How do you hold on to a protein surface where greasy side chains lie right beside polar and charged ones? That is the problem posed by this site on a DUF2057 family protein from Shewanella. Its strands offer methionine, valine and amides, while the neighbouring loops carry both acids and bases.

Here is the target: MKAQHIVLYSILLLMASQVQGASLSVGDNLKIESINGQRVNAQEVELKEGIHMVALKFSDFYVINAEDSGWVRSEPLFTRVQIEQGEAVMLQTHPLHSEEEAQEFLEDPVVNLVSNKRADGRQMLMNQSQIVTHLLQGK

And here is our starting nanobody: EVQLVESGGGQVETGGSLRLSCQASGSLSNLNWVAWFRQRPGKEREFVATILIKTNATTYGSSVKGRFTISRDNAKSTVYLQMNSLKPEDTAVYYCYAVNRKRYSWGQGTQVTVSS

Backbone model:
Amino acid sequence: MKAQHIVLYSILLLMASQVQGASLSVGDNLKIESINGQRVNAQEVELKEGIHMVALKFSDFYVINAEDSGWVRSEPLFTRVQIEQGEAVMLQTHPLHSEEEAQEFLEDPVVNLVSNKRADGRQMLMNQSQIVTHLLQGK
Amino acid sequence: EVQLVESGGGQVETGGSLRLSCQASGSLSNLNWVAWFRQRPGKEREFVATILIKTNATTYGSSVKGRFTISRDNAKSTVYLQMNSLKPEDTAVYYCYAVNRKRYSWGQGTQVTVSS
């Protein structure tokens, strides 16, 4: 295969990869449960630009003392994420070093929205009751 | 936590070049992306360039595309911003920004001043 043919195949592969849309990922203690009502159960998804309703679950393991440890898990937590074309966005908790800190986080969950194209921001997560109430107030 | 140290800022004349460096405290392979942002006087912090570590895909802000190049040296755990054809409006504090699956980090910033 001549060098020109190799260059052409490489260009086609690069062009296909450049058509990739935006992406959403989450930190290690989170999982993306659904996007716009569709179950995905993933750490990272490709998305089109636009506003997406995202359901997350928190899950992490904590040592309480020498004799006790356990998982802290949440019910689904919801947020709307606006994603720009070609943007990579990640949602992360602040550092949580203990079960007590994790439980406090879950009482009023706020994550950091980090982006490869925008400065970071804060993103509130809502439980199911809160998201239903929020939508009803939007008339 | 990833610590980031920028260097390479300074004064340069219009049309000149500078190369900024951002040295990370750990391996670059542990990062999802590294980006450069800048804050011009009286303005909000704005995106300049990013490199996705796994794919080497790069993206640039519209005002710097064609003039700036982001690159990396894995052995030195360093990301570079080569700035060519500098203009007075490029005067800003330039910040390195890195993200992994647990944390994000900002560097302290380095001043770039482009004189007429």

Numbering runs sequentially along each chain, not by an antibody scheme. Every structure and every effect on binding here is computed, not measured in a laboratory. Each trial mutates the best binder so far, which we call the parent sequence.

## Trial 1: W33Y

If you make W33Y in CDR1, predicted binding goes down. The tryptophan lies against the target's A88, V89, M90, V114, S115 and N116. With tyrosine, the binder cannot be placed reliably, perhaps because a single ring covers too little of that patch.

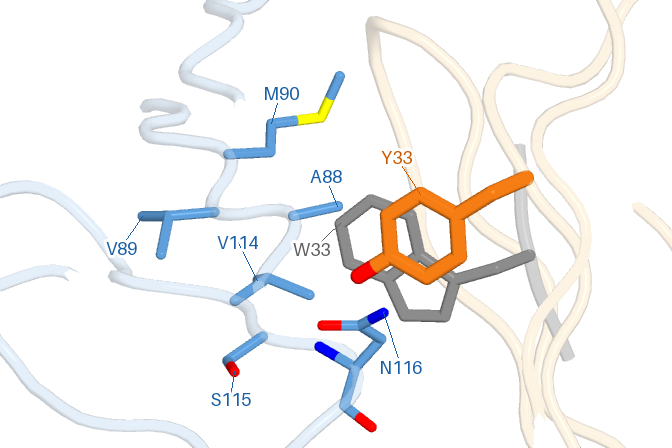
W33Y near target A88, V89, M90 and V114 to N116, with the old side chain gray, the new one orange and the target blue. These views use one predicted model apiece and draw its polar contacts as dashes; the text goes by what most predictions agree on, which may be fewer bonds.

## Trial 2: N32F

Next door, N32F has a predicted affinity far below that of the parent sequence. The asparagine rests on target M90. Phenylalanine usually suits methionine, yet this complex is too uncertain to read. The ring may simply be too bulky.

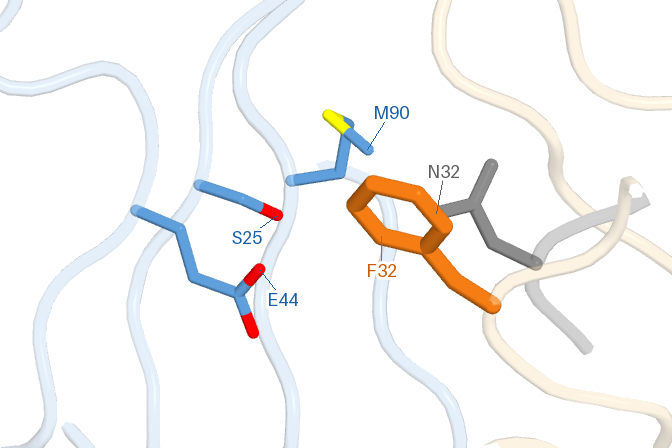
N32F with target S25, E44 and M90.

## Trial 3: N32V and N100A

Following N32V and N100A together, the modelled complex is much less stable. In the parent sequence, binder N32 touches target M90, and N100 in CDR3 makes a backbone hydrogen bond to target Q92. The variant has no dependable pose, and we cannot divide the blame.

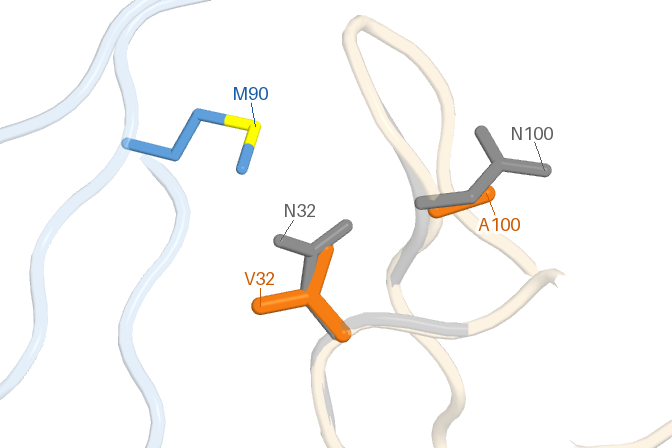
N32V and N100A laid onto the earlier design's pose, with target M90.

## Trial 4: N100D

The N100D variant underperforms the parent sequence in predicted binding. Aspartate could in principle keep the backbone bond to target Q92, but its placement is uncertain. Possibly the new negative charge disturbs the loop.

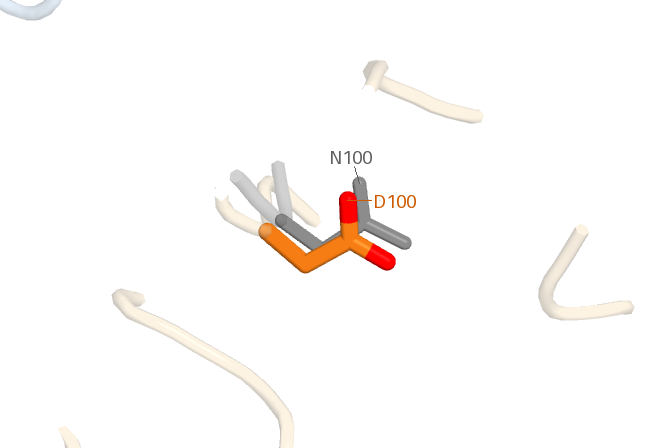
N100D, with no target residue close enough to draw.

## Trial 5: K102L and R103H

Grafting K102L and R103H onto CDR3 leaves the predicted grip about the same. Leucine, like lysine, only grazes target D28, Q92 and T93, and histidine takes over arginine's contact with target P95. Binder L52 also picks up target N116. Neither positive charge seems essential here, and we keep the parent sequence.

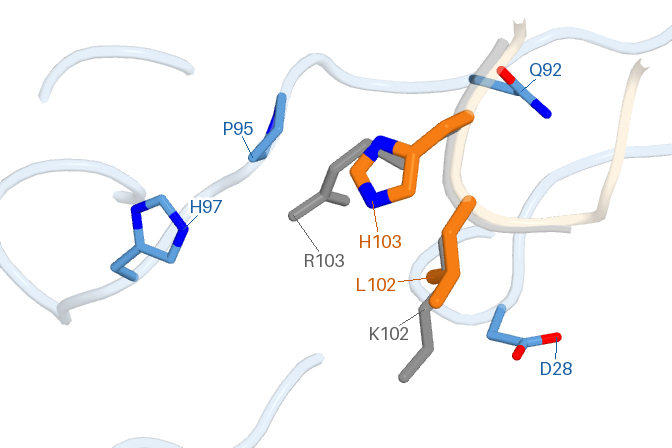
K102L and R103H with target D28, Q92, P95 and H97.

## Trial 6: Y104F

The calculation for Y104F, also in CDR3, suggests better binding. Both rings sit on target N112, V114 and D120, but the tyrosine's hydrogen bond to D120 goes. So does packing of binder F47 on target N116 and binder R101 on target D28.

Why would that help? The contacts alone don't say, but a hydroxyl must shed water to enter an interface, and this one may not repay the cost. Y104F joins the parent sequence.

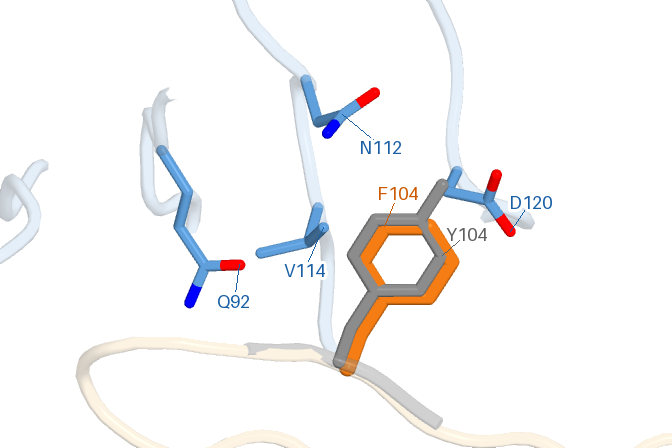
Y104F with target Q92, N112, V114 and D120.

## Trial 7: F104R

If you now make F104R, predicted binding falls steeply. You might imagine arginine pairing with target D120, but no trustworthy complex emerges. A flexible, charged chain is probably a poor substitute for a ring against target V114.

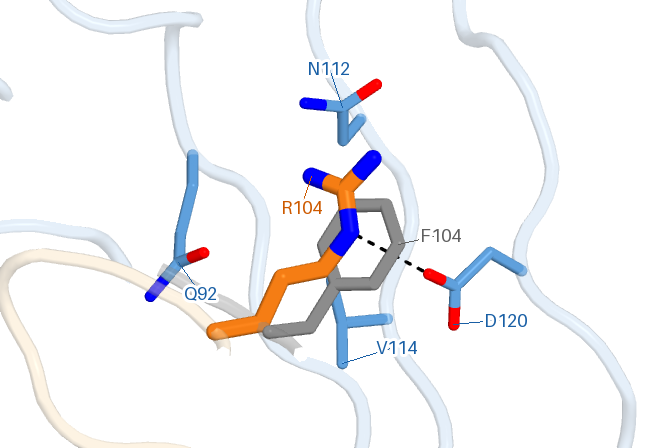
F104R with target Q92, N112, V114 and D120.

## Trial 8: S29F and L52F

With S29F in CDR1 and L52F in CDR2, predicted affinity increases. Position 29 makes no lasting target contact before or after. At 52, leucine only brushes target A88 and N116, whereas phenylalanine packs against both and reaches Q20. Meanwhile binder W33 gains target M90, but loses V89 and a hydrogen bond to the S115 backbone.

The contacts point toward position 52, though neither mutation is tested alone. Both are carried forward.

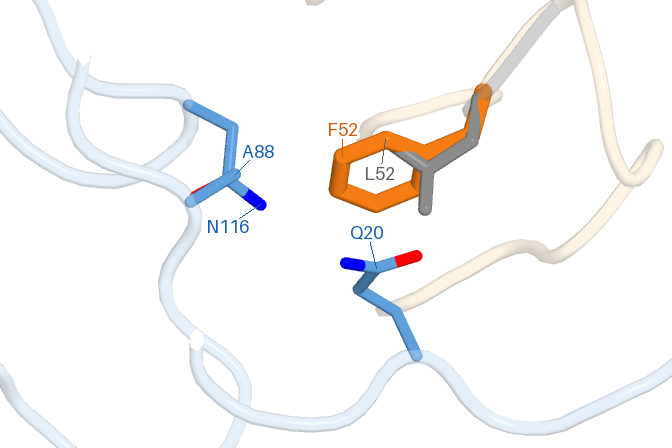
L52F with target Q20, A88 and N116, the old binder laid onto the new pose.

## Trial 9: F52S

Following F52S, the complex is predicted to be far less stable. Serine keeps none of the ring's contacts with target Q20, A88 and N116, and binder T50 loses its hydrogen bond to the N116 backbone. The ring apparently fills a gap and may steady its neighbour.

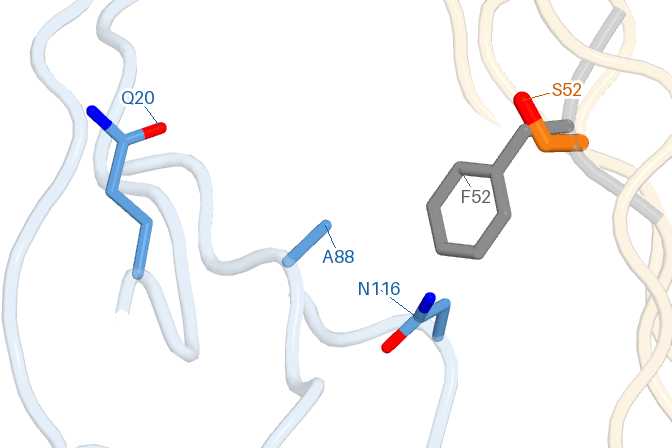
F52S with target Q20, A88 and N116.

## Trial 10: F52Y

In predicted binding, F52Y also trails the parent sequence badly. It adds only a hydroxyl to the ring lying on target Q20, A88 and N116, yet the pose becomes unreliable. There may be no room or partner for that polar tip.

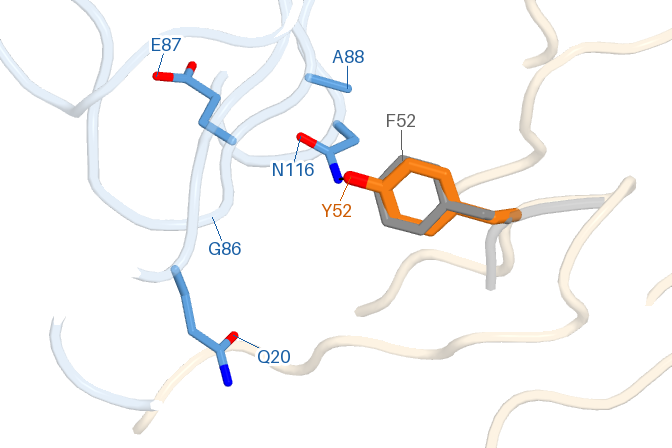
F52Y with target Q20, G86, E87, A88 and N116.

## Trial 11: W33L

Putting W33L into the parent sequence greatly loosens its predicted grip. Tryptophan here spans target A88, M90, V114, S115 and N116, while leucine yields no convincing arrangement. Recall the tyrosine: neither a smaller ring nor a greasy chain seems to replace the broad indole.

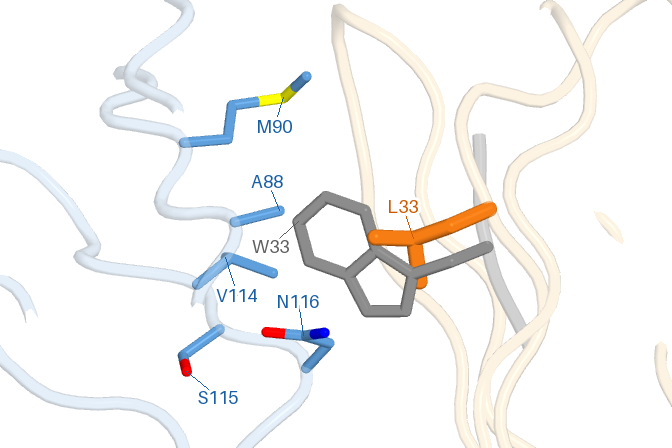
W33L with target A88, M90, V114, S115 and N116.

## Trial 12: N56F

Modelling N56F in CDR2 suggests essentially unchanged binding. Neither side chain holds a consistent contact with the target, so the extra hydrophobic surface presumably has nothing to work on. The asparagine stays.

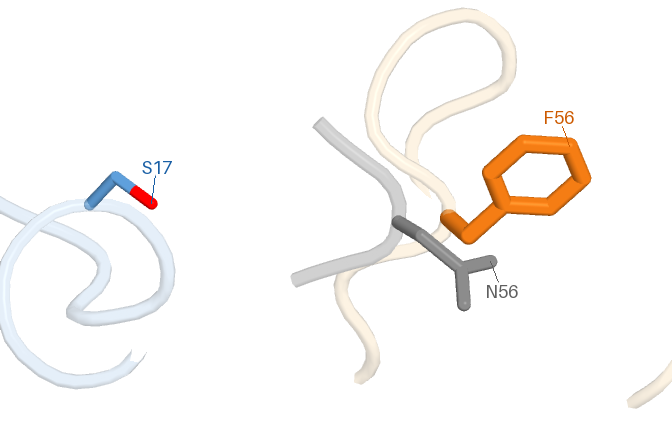
N56F with target S17.

## Trial 13: V99A

If you make V99A in CDR3, predicted binding goes up sharply. Valine touches target M90 and V114; alanine keeps only M90. But look at the rest of the binder. T50 gains a hydrogen bond to target N116, and R101 gains packing on target S25 and a backbone hydrogen bond to Q92. In exchange, W33 gives up target A88 and M90, and R103 gives up P95.

Trimming the side chain plausibly lets the binder settle into a better fit. V99A enters the parent sequence.

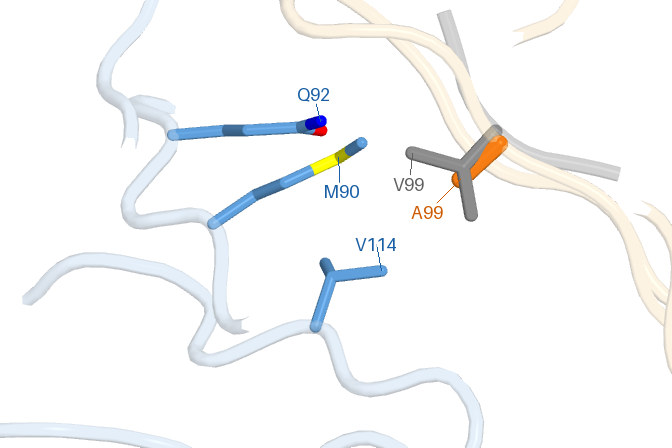
V99A with target M90, Q92 and V114.

## Trial 14: A99D

With A99D, predicted affinity drops a long way. Aspartate hardly meets target M90 or V114, and binder N32, F52 and N100 lose their respective contacts with target M90, N116 and Q92. A carboxylate is likely both too large and too polar for this greasy spot.

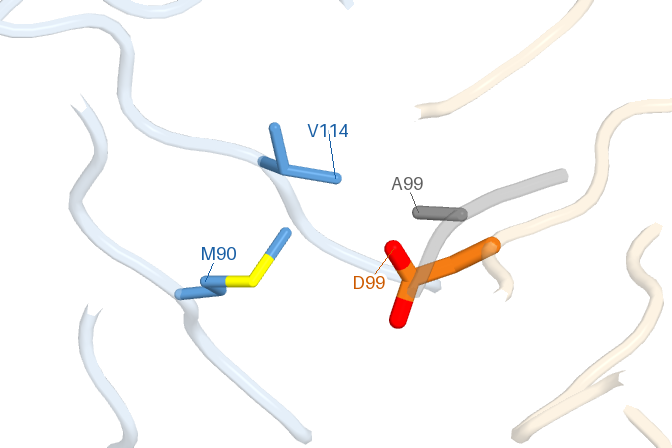
A99D with target M90 and V114.

## Trial 15: T59I

Following T59I in CDR2, the modelled complex is about equally stable. Threonine at this stage just skims target G86 and N116, while isoleucine leans on target K117. So a new contact need not bring a gain, and the parent sequence stands.

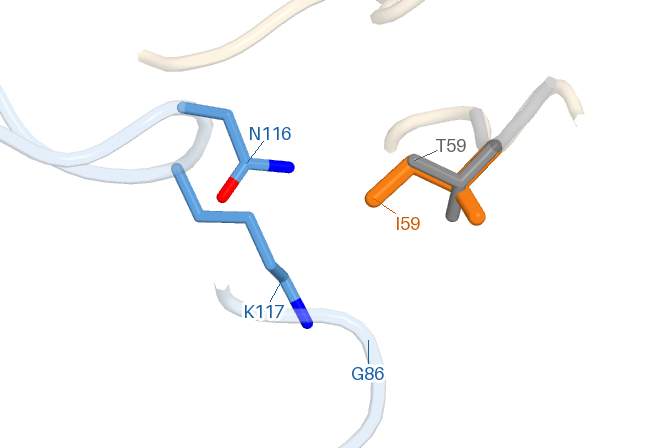
T59I with target G86, N116 and K117.

## Trial 16: F104W

The F104W variant falls short of the parent sequence in predicted binding. Tryptophan keeps target N112, V114 and D120 and adds Q92. However, binder R101 comes off target S25, and K102 off target D28. The larger ring may be nudging the loop out of position.

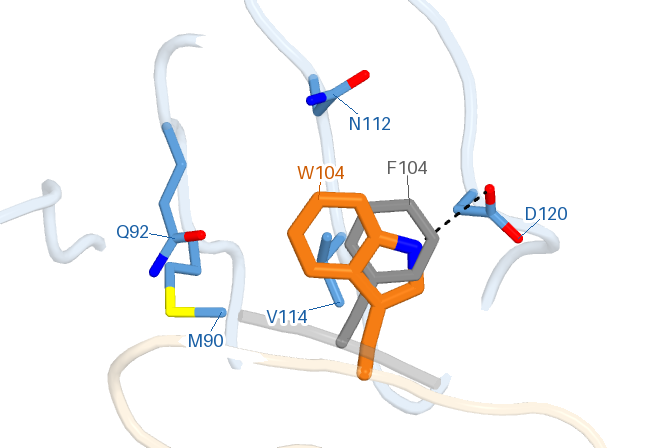
F104W with target M90, Q92, N112, V114 and D120.

## Trial 17: F104I

Introducing F104I weakens the predicted grip. Of the ring's target partners, isoleucine retains only V114. Binder N32 and A99 also lose target M90, and N100 loses its backbone bond to Q92. Shape seems to matter here as well as hydrophobicity.

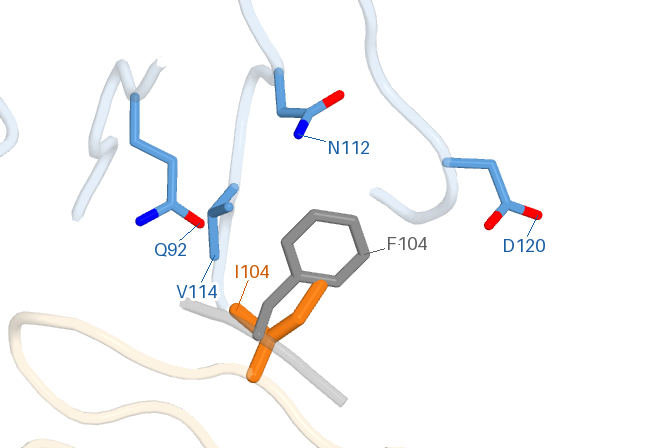
F104I with target Q92, N112, V114 and D120.

## What this target wants

The best design carries S29F, L52F, V99A and Y104F. It is predicted to bind far better than the start, with a confidently modelled interface.

Here is its sequence: EVQLVESGGGQVETGGSLRLSCQASGSLFNLNWVAWFRQRPGKEREFVATIFIKTNATTYGSSVKGRFTISRDNAKSTVYLQMNSLKPEDTAVYYCYAANRKRFSWGQGTQVTVSS

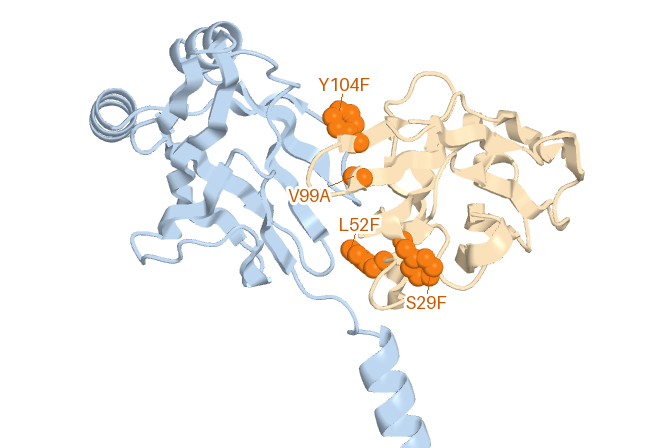
The final complex, target pale blue and binder pale orange, with side chains that differ from the start as orange spheres.

The predictions favor three aromatics on the binder, each of a particular shape: tryptophan at 33 against target V114 to N116, phenylalanine at 52 against Q20, A88 and N116, and phenylalanine at 104 against N112, V114 and D120. At target M90 they favor modest side chains, alanine at 99 and asparagine at 32.

Polar contacts surround this core. Binder T50 hydrogen-bonds to target N116, the backbone at binder 100, 101 and 103 bonds to target Q92, and binder R101 and K102 pair with target D28. From the framework, F37 and F47 lie along target N116 and K117, and W106 bonds to target D120. Several of these are never mutated, so their importance is inferred. Binder positions 56, 59, 102 and 103 tolerate the changes tried, at the stages where they are tried.

What the predictions advise against is shrinking 33 or 52, a hydroxyl on the ring at 52 or 104, extra bulk at 32, 99 or 104, and charge at 99, 100 or 104. On this surface, they favor a close fit over simply adding contacts.